Designing a nanobody against the response regulator YesN

The site on YesN poses a problem of mixed chemistry: a helix bearing both acidic and nonpolar side chains lies beside a short strand. A binder has to cover greasy surface without leaving the neighbouring charges short of water or partners. The target is a sequence from the Bacillales two-component response regulator YesN, possibly a single domain of it, and the binder is a 122-residue nanobody. All structures and outcomes here come from a model and, though plausible, have not been checked by experiment.

Target: MWMYKVMLVDDDYPVLELLSETIEWAALGLELRSMHANGEAALQYALKDMPDILITDISMPLMNGIQLTKALKEKKKVFRW

Starting nanobody: QVQLVESGGGVVQAGGSLRLSCAASGSDSSIYRMAWYRQAPGNVRRLVAAIDLEKGTINYEDSVRGRFTISRDNAENTVSLQMNSLKPEDTAIYYCNVMYEDYEGDPLTRSWGQGTQVTVSS

Structure prediction before any mutation:
């Protein structure tokens, strides 16, 4: 069965733990592919293994979720167009 | 990779005490959070207590607050769970869990111990 790849990004380790442990990923057709506490680390990982779904916190200190989303969209848009 | 060795489980009468211990080993790994979970028969695995090693914050499940104490040995990568005033409903398999990074920039990883049985008889 095909599963969508999920990336979690949040600088709060308890939130990462809660989400990773309590969501029944496989039952939703999802694979939790990676977790990151840092937007730049997440971006670098995503460029090598692009997720289908990004779950991110918008208030991270170095690269927030809005900045991460824009960076990934710009890379994909430039590559395609 | 972080490897976990758990100890301290057993059978105890209600009102008794047990101390669980979990030793984490792994060269070069950075551990960010250590936790104890438990799973009673027929139930899902649930968080019991956790410690955030960067912020120093500690979380407890409501049902164990005031009875259980999580602590870390600063000289060793060991987390302990002191369980006092034990009740039959505390009967479960207790699992150690850590959240860590093998190398800077890697995705975060979680490792589980094999579990240790705690049985509290009336």
């Amino acid at each position: 069965m095909w599963m969508y790849k999920v990336m979690l990004v949040d600088d709060d380790y308890p939130v990462l733990e809660l989400l990773s442990e309590t969501i029944e990923w496989a039952a939703l057709g999802l694979e939790l592919r990676s977790m990151h506490a840092n937007g730049e680390a997440a971006l670098q990982y995503a460029l090598k293994d692009m997720p289908d779904i990004l779950i991110t916190d918008i208030s991270m200190p170095l690269m927030n979720g809005i900045q991460l989303t824009k960076a990934l969209k710009e890379k994909k848009k430039v590559f395609r167009w | 990779q972080v490897q976990l060795v758990e100890s301290g489980g057993g059978v105890v009468q209600a009102g008794g005490s047990l101390r669980l211990s979990c030793a984490a080993s792994g060269s070069d790994s950075s551990i960010y959070r250590m936790a104890w979970y438990r799973q009673a028969p027929g139930n899902v695995r649930r968080l019991v207590a956790a410690i955030d090693l960067e912020k120093g914050t500690i979380n407890y499940e409501d049902s164990v607050r005031g009875r259980f104490t999580i602590s870390r040995d600063n000289a060793e990568n060991t987390v302990s769970l002191q369980m006092n005033s034990l009740k039959p409903e505390d009967t479960a398999i207790y699992y150690c869990n850590v959240m860590y990074e093998d190398y800077e920039g890697d995705p975060l990883t979680r490792s589980w111990g094999q579990g240790t049985q705690v049985t509290v008889s009336s």

Numbering runs sequentially along each chain, without an antibody scheme. The target's helix carries Y13, P14, L16, E17, S20 and E21, and its strand carries S34, M35 and H36. Nearby are its loop residues D12, R33 and A37 and helical residues A41 and Y45. Substitutions are always in the nanobody, and each candidate is compared with the working design, the best so far.

What follows from A50L and R110G? A50, in CDR2, makes no steady target contact. R110, in CDR3, forms salt bridges with target E17 and E21, hydrogen-bonds to S20 and rests against M35.

Prediction: The pair is expected to hurt badly, and the model finds no reliable binding position. Glycine cannot supply the charge pairing, which is a likely cause, though L50 may contribute.

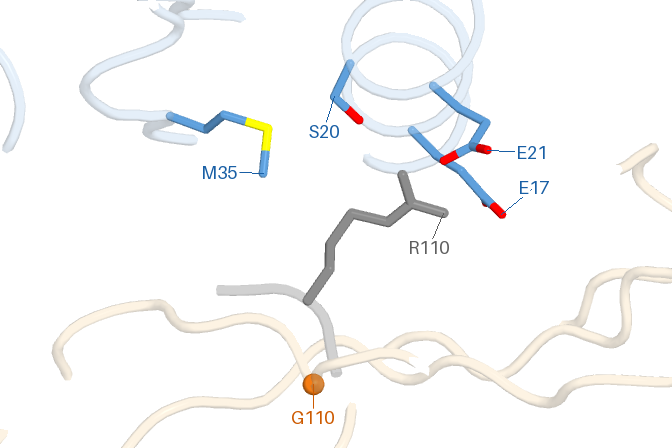
R110G is overlaid on the earlier pose near target E17, S20, E21 and M35, with the old side chain gray, the new one orange and target residues blue. Each close-up shows one of several predicted models, with close polar atoms joined by dashes; only those that persist from model to model count as bonds in the text.

How do Y32R and D106G fare? Y32, in CDR1, lies against target Y13, while D106, in CDR3, has no lasting contact.

Prediction: This is predicted to be helpful, and it becomes the working design. R32 still lies against target Y13, and G106 grazes H36. The contacts explain little, but both substitutions make the binder more positive, which may suit an acidic site.

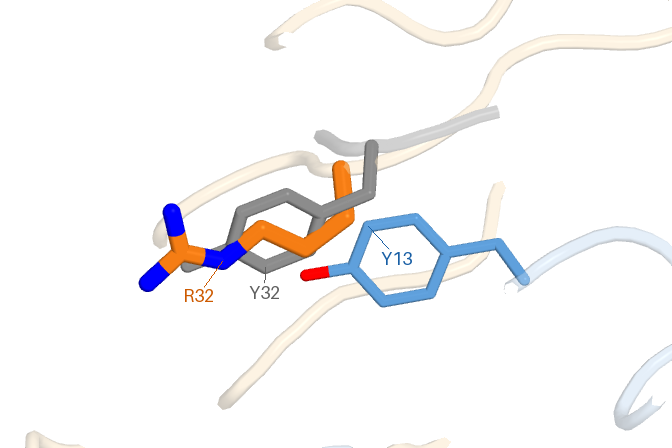
Y32R is shown with target Y13.

What about G106M with R110Y? G106 only grazes target H36, and R110 engages target E17, S20, E21 and M35.

Prediction: These substitutions are predicted to be very damaging, leaving the complex without a dependable arrangement. Tyrosine offers the glutamates no positive charge, and methionine may restrict a loop that glycine left flexible.

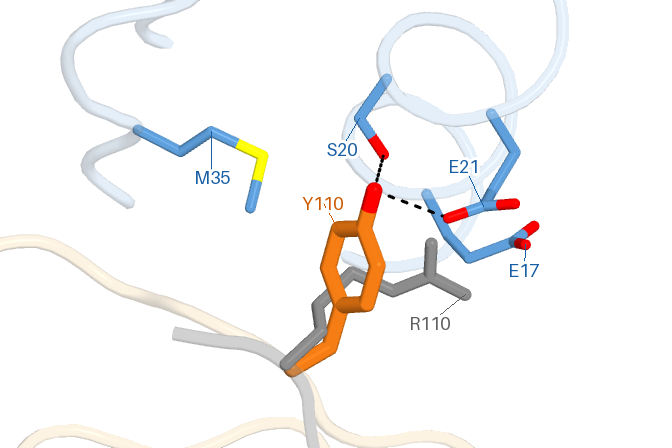
R110Y is shown with target E17, S20, E21 and M35.

What happens with N97H and L108P, both in CDR3? N97 brushes target E17. L108 nestles among target Y13, M35, H36 and A37, and its backbone hydrogen-bonds to that of M35.

Prediction: The candidate is expected to hurt greatly, and its placement is uncertain. Proline lacks a backbone NH and constrains the chain, so it may disrupt pairing with the strand. The share due to H97 is unknown.

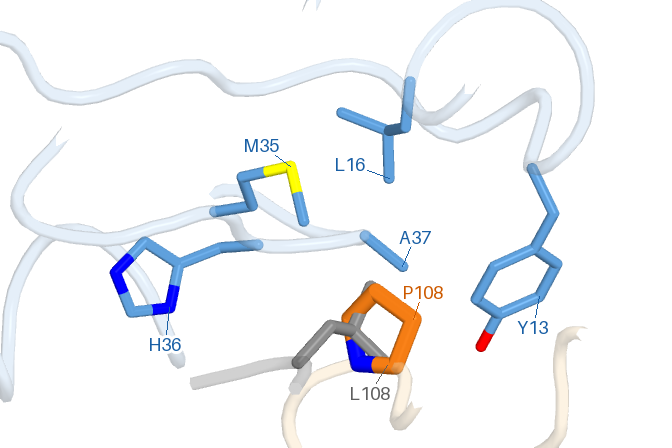
L108P is shown with target Y13, L16, M35, H36 and A37.

What do R32W and L108W do? Both old residues touch target Y13, and L108 also holds the strand at M35 and H36.

Prediction: They are predicted to be severely harmful, with no convincing complex. Tryptophan may be too large for the space leucine occupies, and R32W also removes a positive charge.

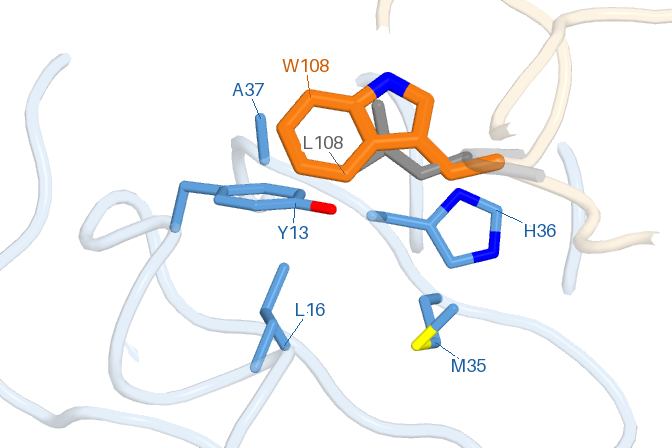
L108W is shown with target Y13, L16, M35, H36 and A37.

How does R33Y with N97D compare? The binder's R33, in CDR1, covers target Y13, P14 and E17 and forms a salt bridge with E17. N97 sits at the edge of that glutamate.

Prediction: The pair is predicted to be harmless but no real gain, so it is not kept. Y33 covers target Y13 and P14 without the salt bridge, and D97 brings a like charge near E17. A new salt bridge from binder K55 to target D11 may offset these costs.

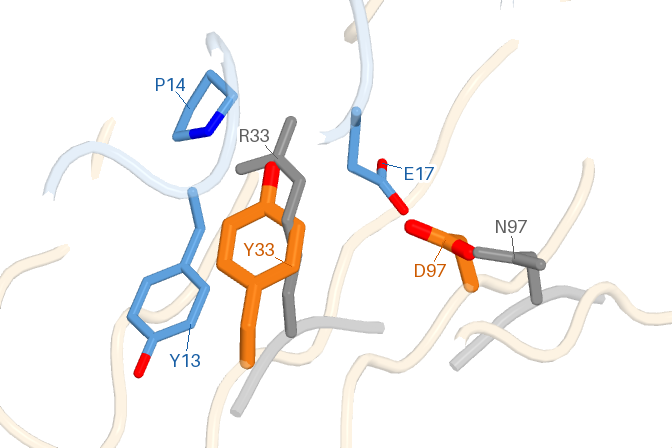
R33Y and N97D are shown with target Y13, P14 and E17.

What comes of R32S and P107L? R32 leans on target Y13, and P107, in CDR3, on target H36 and Y45.

Prediction: A heavy loss is expected, as the model cannot place the binder with confidence. Serine is probably too short to cover target Y13, and losing proline may alter the loop. Either could be responsible.

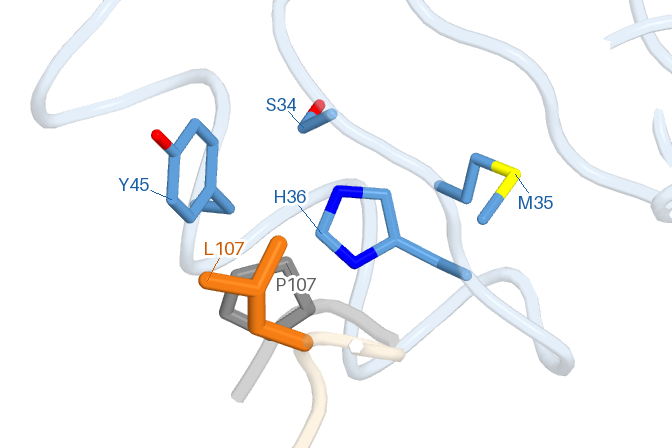
P107L is shown with target S34, M35, H36 and Y45.

What is the effect of R33L and R110K? The binder's R33 spans target Y13, P14 and E17, pairing with the last. R110 pairs with target E17 and E21 and touches S20 and M35.

Prediction: The change is predicted to be advantageous and is carried forward. L33 covers the same helix residues without a salt bridge. K110 keeps its bridges to both glutamates and its contact with M35, but lacks the hydrogen bond to S20. Binder D52 and E54 now reach target P14 and Y13, respectively. Leucine plausibly suits this ring-rich surface while lysine satisfies the acids, though their effects cannot be separated.

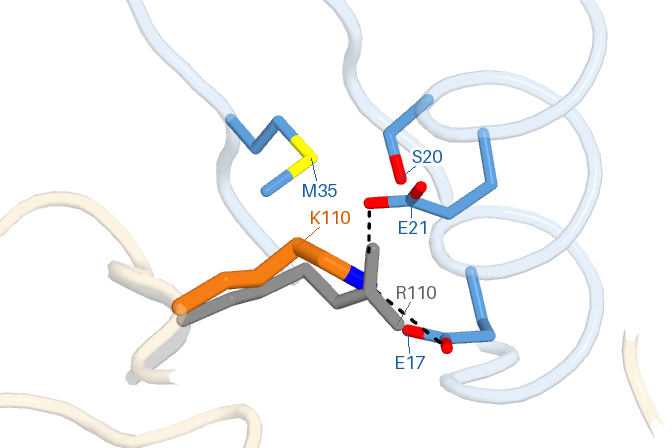
R110K is shown with target E17, S20, E21 and M35.

How do L33D and L108Q fare? L33 covers target Y13, P14 and E17, and L108 sits between Y13 and the strand.

Prediction: The pair is expected to hurt severely. D33 gives up its packing and puts a negative charge near target E17. Q108 keeps the backbone bond to M35 and most of leucine's neighbours, but is polar. Charge repulsion and poorer nonpolar contact are both plausible causes.

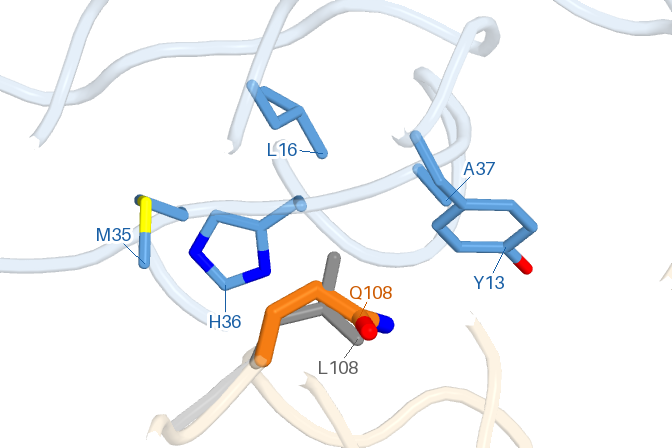
L108Q is shown with target Y13, L16, M35, H36 and A37.

What about N97L with G106L? The old residues make only light contact, with target E17 and H36 respectively.

Prediction: This candidate is predicted to be harmful. L97 presses against target E17, while L106 finds no steady partner. Binder K110 gains a hydrogen bond to target S20 but loses its salt bridge to E17, and binder E54 loses a hydrogen bond to Y13. A greasy neighbour may be keeping E17 from the lysine.

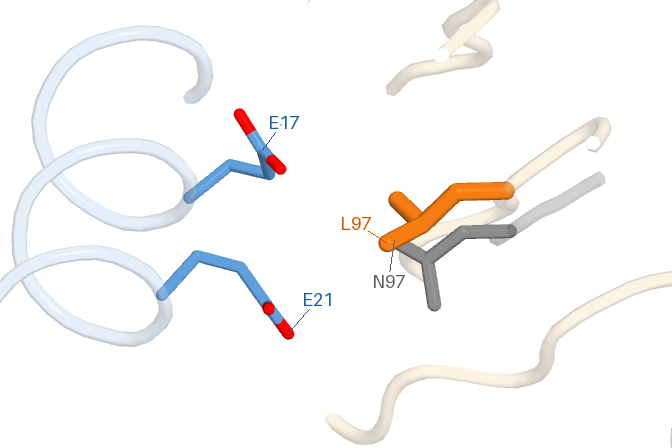
N97L is shown with target E17 and E21.

What follows from D52L and P107F? D52, in CDR2, touches target P14 and sits near the like-charged D12. P107 rests on target Y45.

Prediction: Together they are expected to hurt. L52 contacts target Y13 and P14, and F107 stays against Y45. However, binder L33 loses P14 and binder E54 loses Y13, so the new leucine may displace useful contacts even as it removes a repulsion.

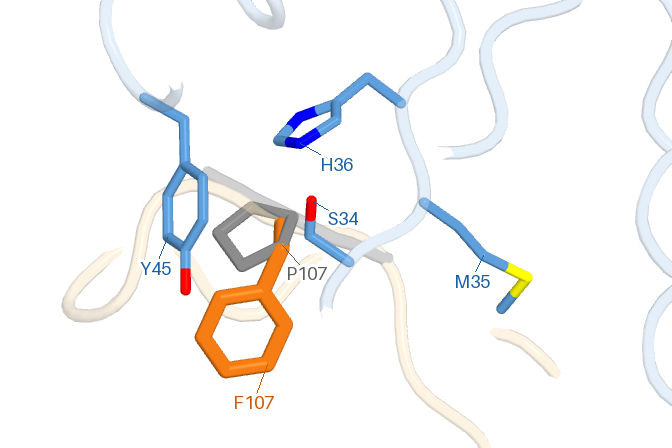
P107F is shown with target S34, M35, H36 and Y45.

What do L108V and K110F do? L108 contacts target Y13, M35, H36 and A37, while K110 bridges to E17 and E21 and lies against M35.

Prediction: The substitutions are predicted to be damaging. V108 keeps the backbone bond and trades target A37 for L16. F110 retains only M35, making the lost salt bridges the likelier cause.

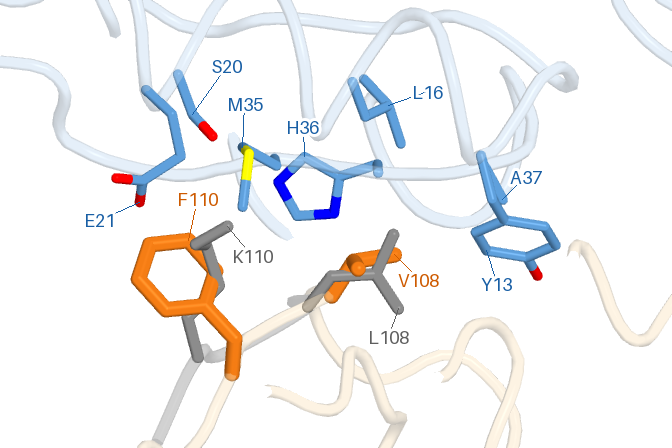
L108V and K110F are shown with target Y13, L16, S20, E21, M35, H36 and A37.

How does N97D with L108Q compare? N97 skims target E17, and L108 joins Y13 to the strand around M35.

Prediction: The pair is predicted to be very harmful, yielding no trustworthy pose. N97D was tolerated alongside R33Y in an earlier design, so suspicion falls more on the polar glutamine, though aspartate could also repel target E17.

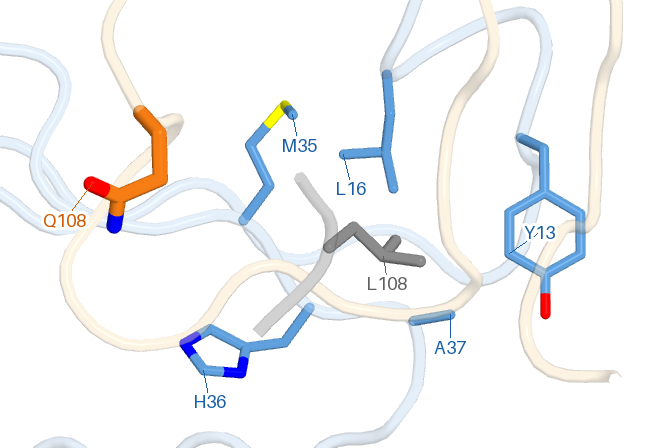
L108Q is overlaid on the earlier pose near target Y13, L16, M35, H36 and A37.

What happens with L108N and K110H? L108 grips target Y13 and the strand, and K110 pairs with target E17 and E21.

Prediction: These are expected to hurt sharply, and no clear binding position emerges. Asparagine is polar, and histidine is shorter than lysine and mostly uncharged at neutral pH, so both interactions probably weaken.

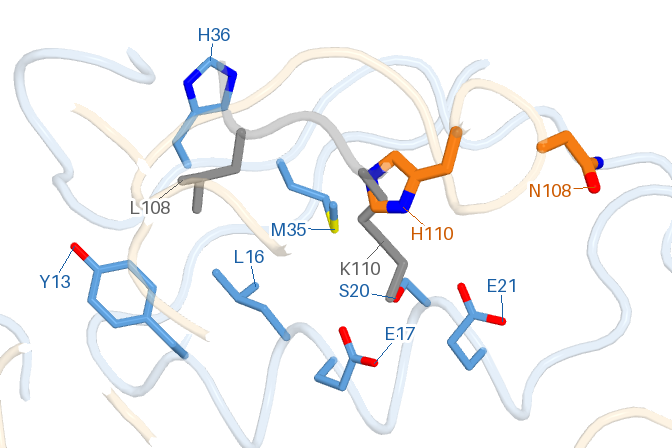
L108N and K110H are overlaid on the earlier pose near target Y13, L16, E17, S20, E21, M35 and H36.

What comes of G106V and L108Y? G106 just reaches target H36, and L108 lies against Y13, M35, H36 and A37.

Prediction: The candidate is predicted to be highly damaging, with its docking unresolved. Branched valine may strain the loop, and tyrosine may be too bulky beside the strand.

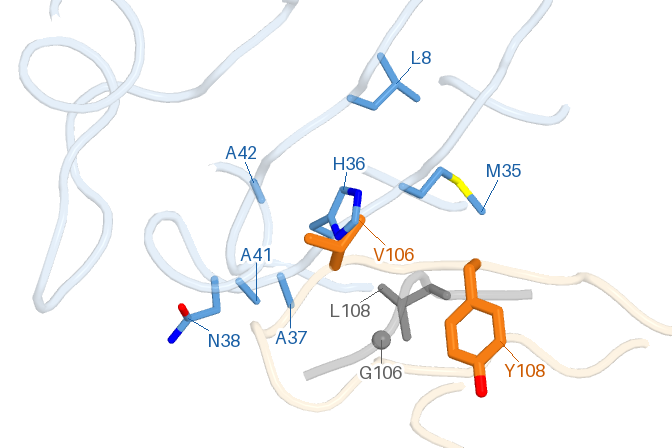
L108Y and G106V are overlaid on the earlier pose near target M35, H36, A37, N38 and A41.

What is the effect of G105A and P107R? G105, in CDR3, brushes target A41, and P107 sits against target Y45.

Prediction: This pair is expected to help and becomes the working design. R107 lies along target S34 and Y45 and hydrogen-bonds to Y45 and to the backbone of the target's R33. A105 lightly touches Y45, binder G106 gains a backbone hydrogen bond to H36, and binder E54 loses its bond to Y13. Arginine's reach and hydrogen-bond donors probably secure the loop, although alanine may contribute.

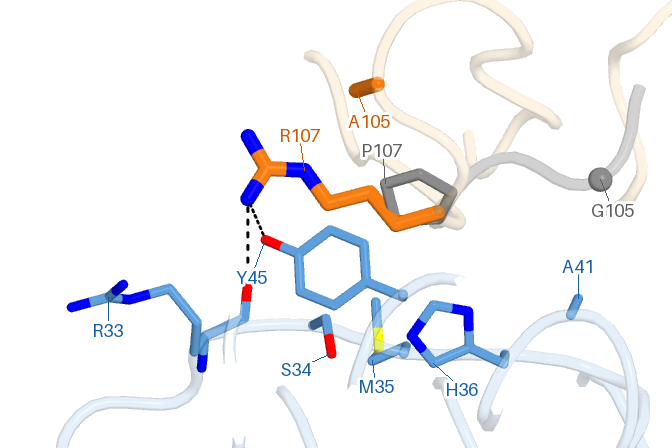
P107R and G105A are shown with target R33, S34, M35, H36, A41 and Y45.

How do D28F in CDR1 and I58T in CDR2 fare? Neither old residue makes steady contact with the target.

Prediction: They are predicted to be tolerated, without benefit, and are not adopted. The new side chains also stay clear of the target, which probably explains the indifference.

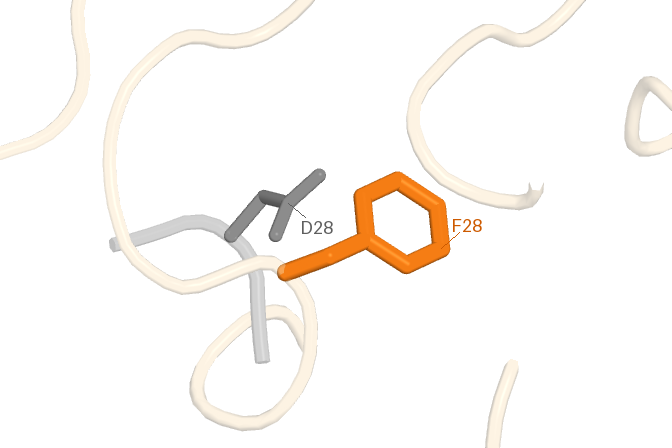
D28F is shown, with no target residue close enough to draw.

What about G56D with E101D? G56, in CDR2, has no regular partner, and E101, in CDR3, grazes target Y13 and A37.

Prediction: The pair is predicted to be harmless, and the working design stays unchanged. D56 makes no steady contact, D101 still grazes target Y13, and binder R32 loses a hydrogen bond to Y13. These peripheral positions seem able to accept aspartate.

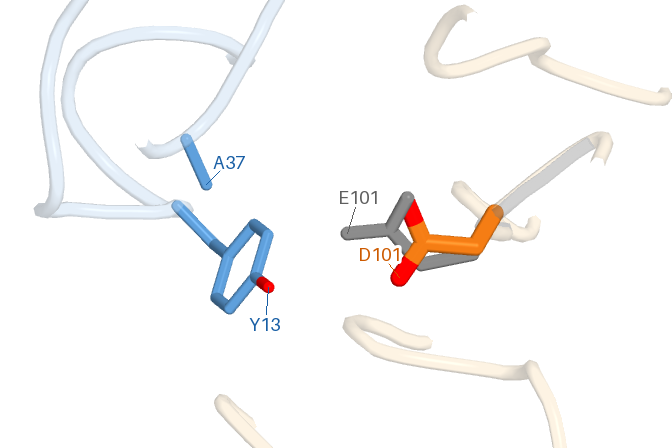
E101D is shown with target Y13 and A37.

What follows from R32Y and M99I? R32 both touches and hydrogen-bonds to target Y13. M99, in CDR3, stretches across target Y13, L16, E17 and M35.

Prediction: The substitutions are expected to hurt, despite a new salt bridge from binder R45 to target E21. Y32 touches Y13 without the hydrogen bond, and I99 reaches only L16 and E17. Branched isoleucine probably cannot span the surface as flexible methionine does, but either change may matter.

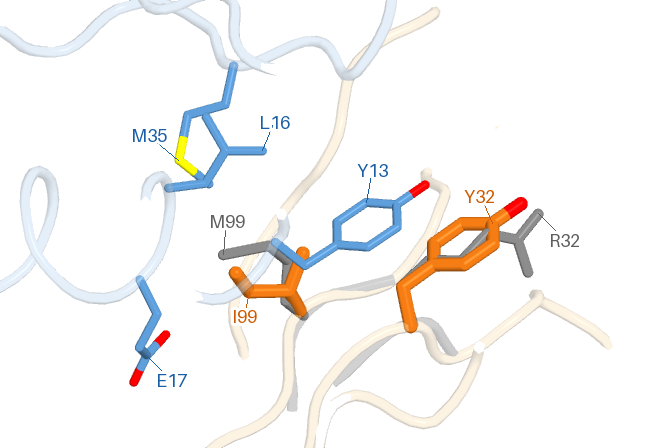
M99I and R32Y are shown with target Y13, L16, E17 and M35.

The best design overall carries Y32R, R33L, G105A, D106G, P107R and R110K. It is predicted to be far better than the start, with a confidently modelled interface.

Final nanobody: QVQLVESGGGVVQAGGSLRLSCAASGSDSSIRLMAWYRQAPGNVRRLVAAIDLEKGTINYEDSVRGRFTISRDNAENTVSLQMNSLKPEDTAIYYCNVMYEDYEAGRLTKSWGQGTQVTVSS

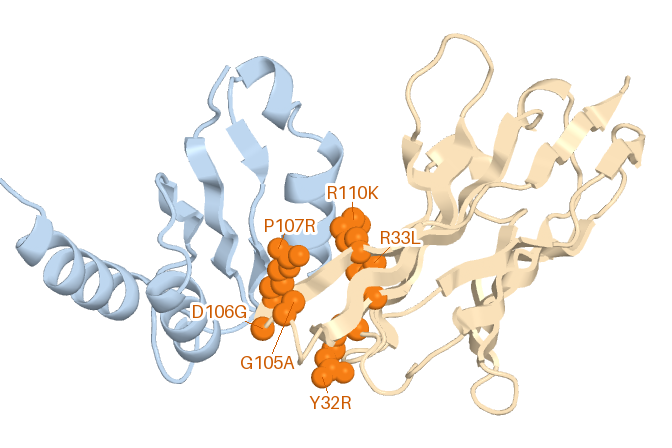
The whole final complex is shown with the target pale blue, the binder pale orange and side chains that differ from the start as orange spheres.

Because substitutions came in pairs, the preferences at individual positions are inferences. The predictions favor a long, positive side chain at binder position 110 to pair with target E17 and E21, supported by framework Y37 and W112. They favor nonpolar cover for the patch formed by target Y13, P14, L16 and M35, supplied by leucines at 33 and 108 and methionine at 99, with arginine at 32 against Y13. Along the target's strand, they favor the backbone bond from 108 to M35, glycine at 106 and an arginine at 107 that reaches Y45 and the backbone of the target's R33.

The predictions argue against an uncharged residue at 110, and against proline, polar side chains or large aromatic rings at 108. They also discourage an acid at 33 and added hydrophobic bulk at 52, 97 or 106.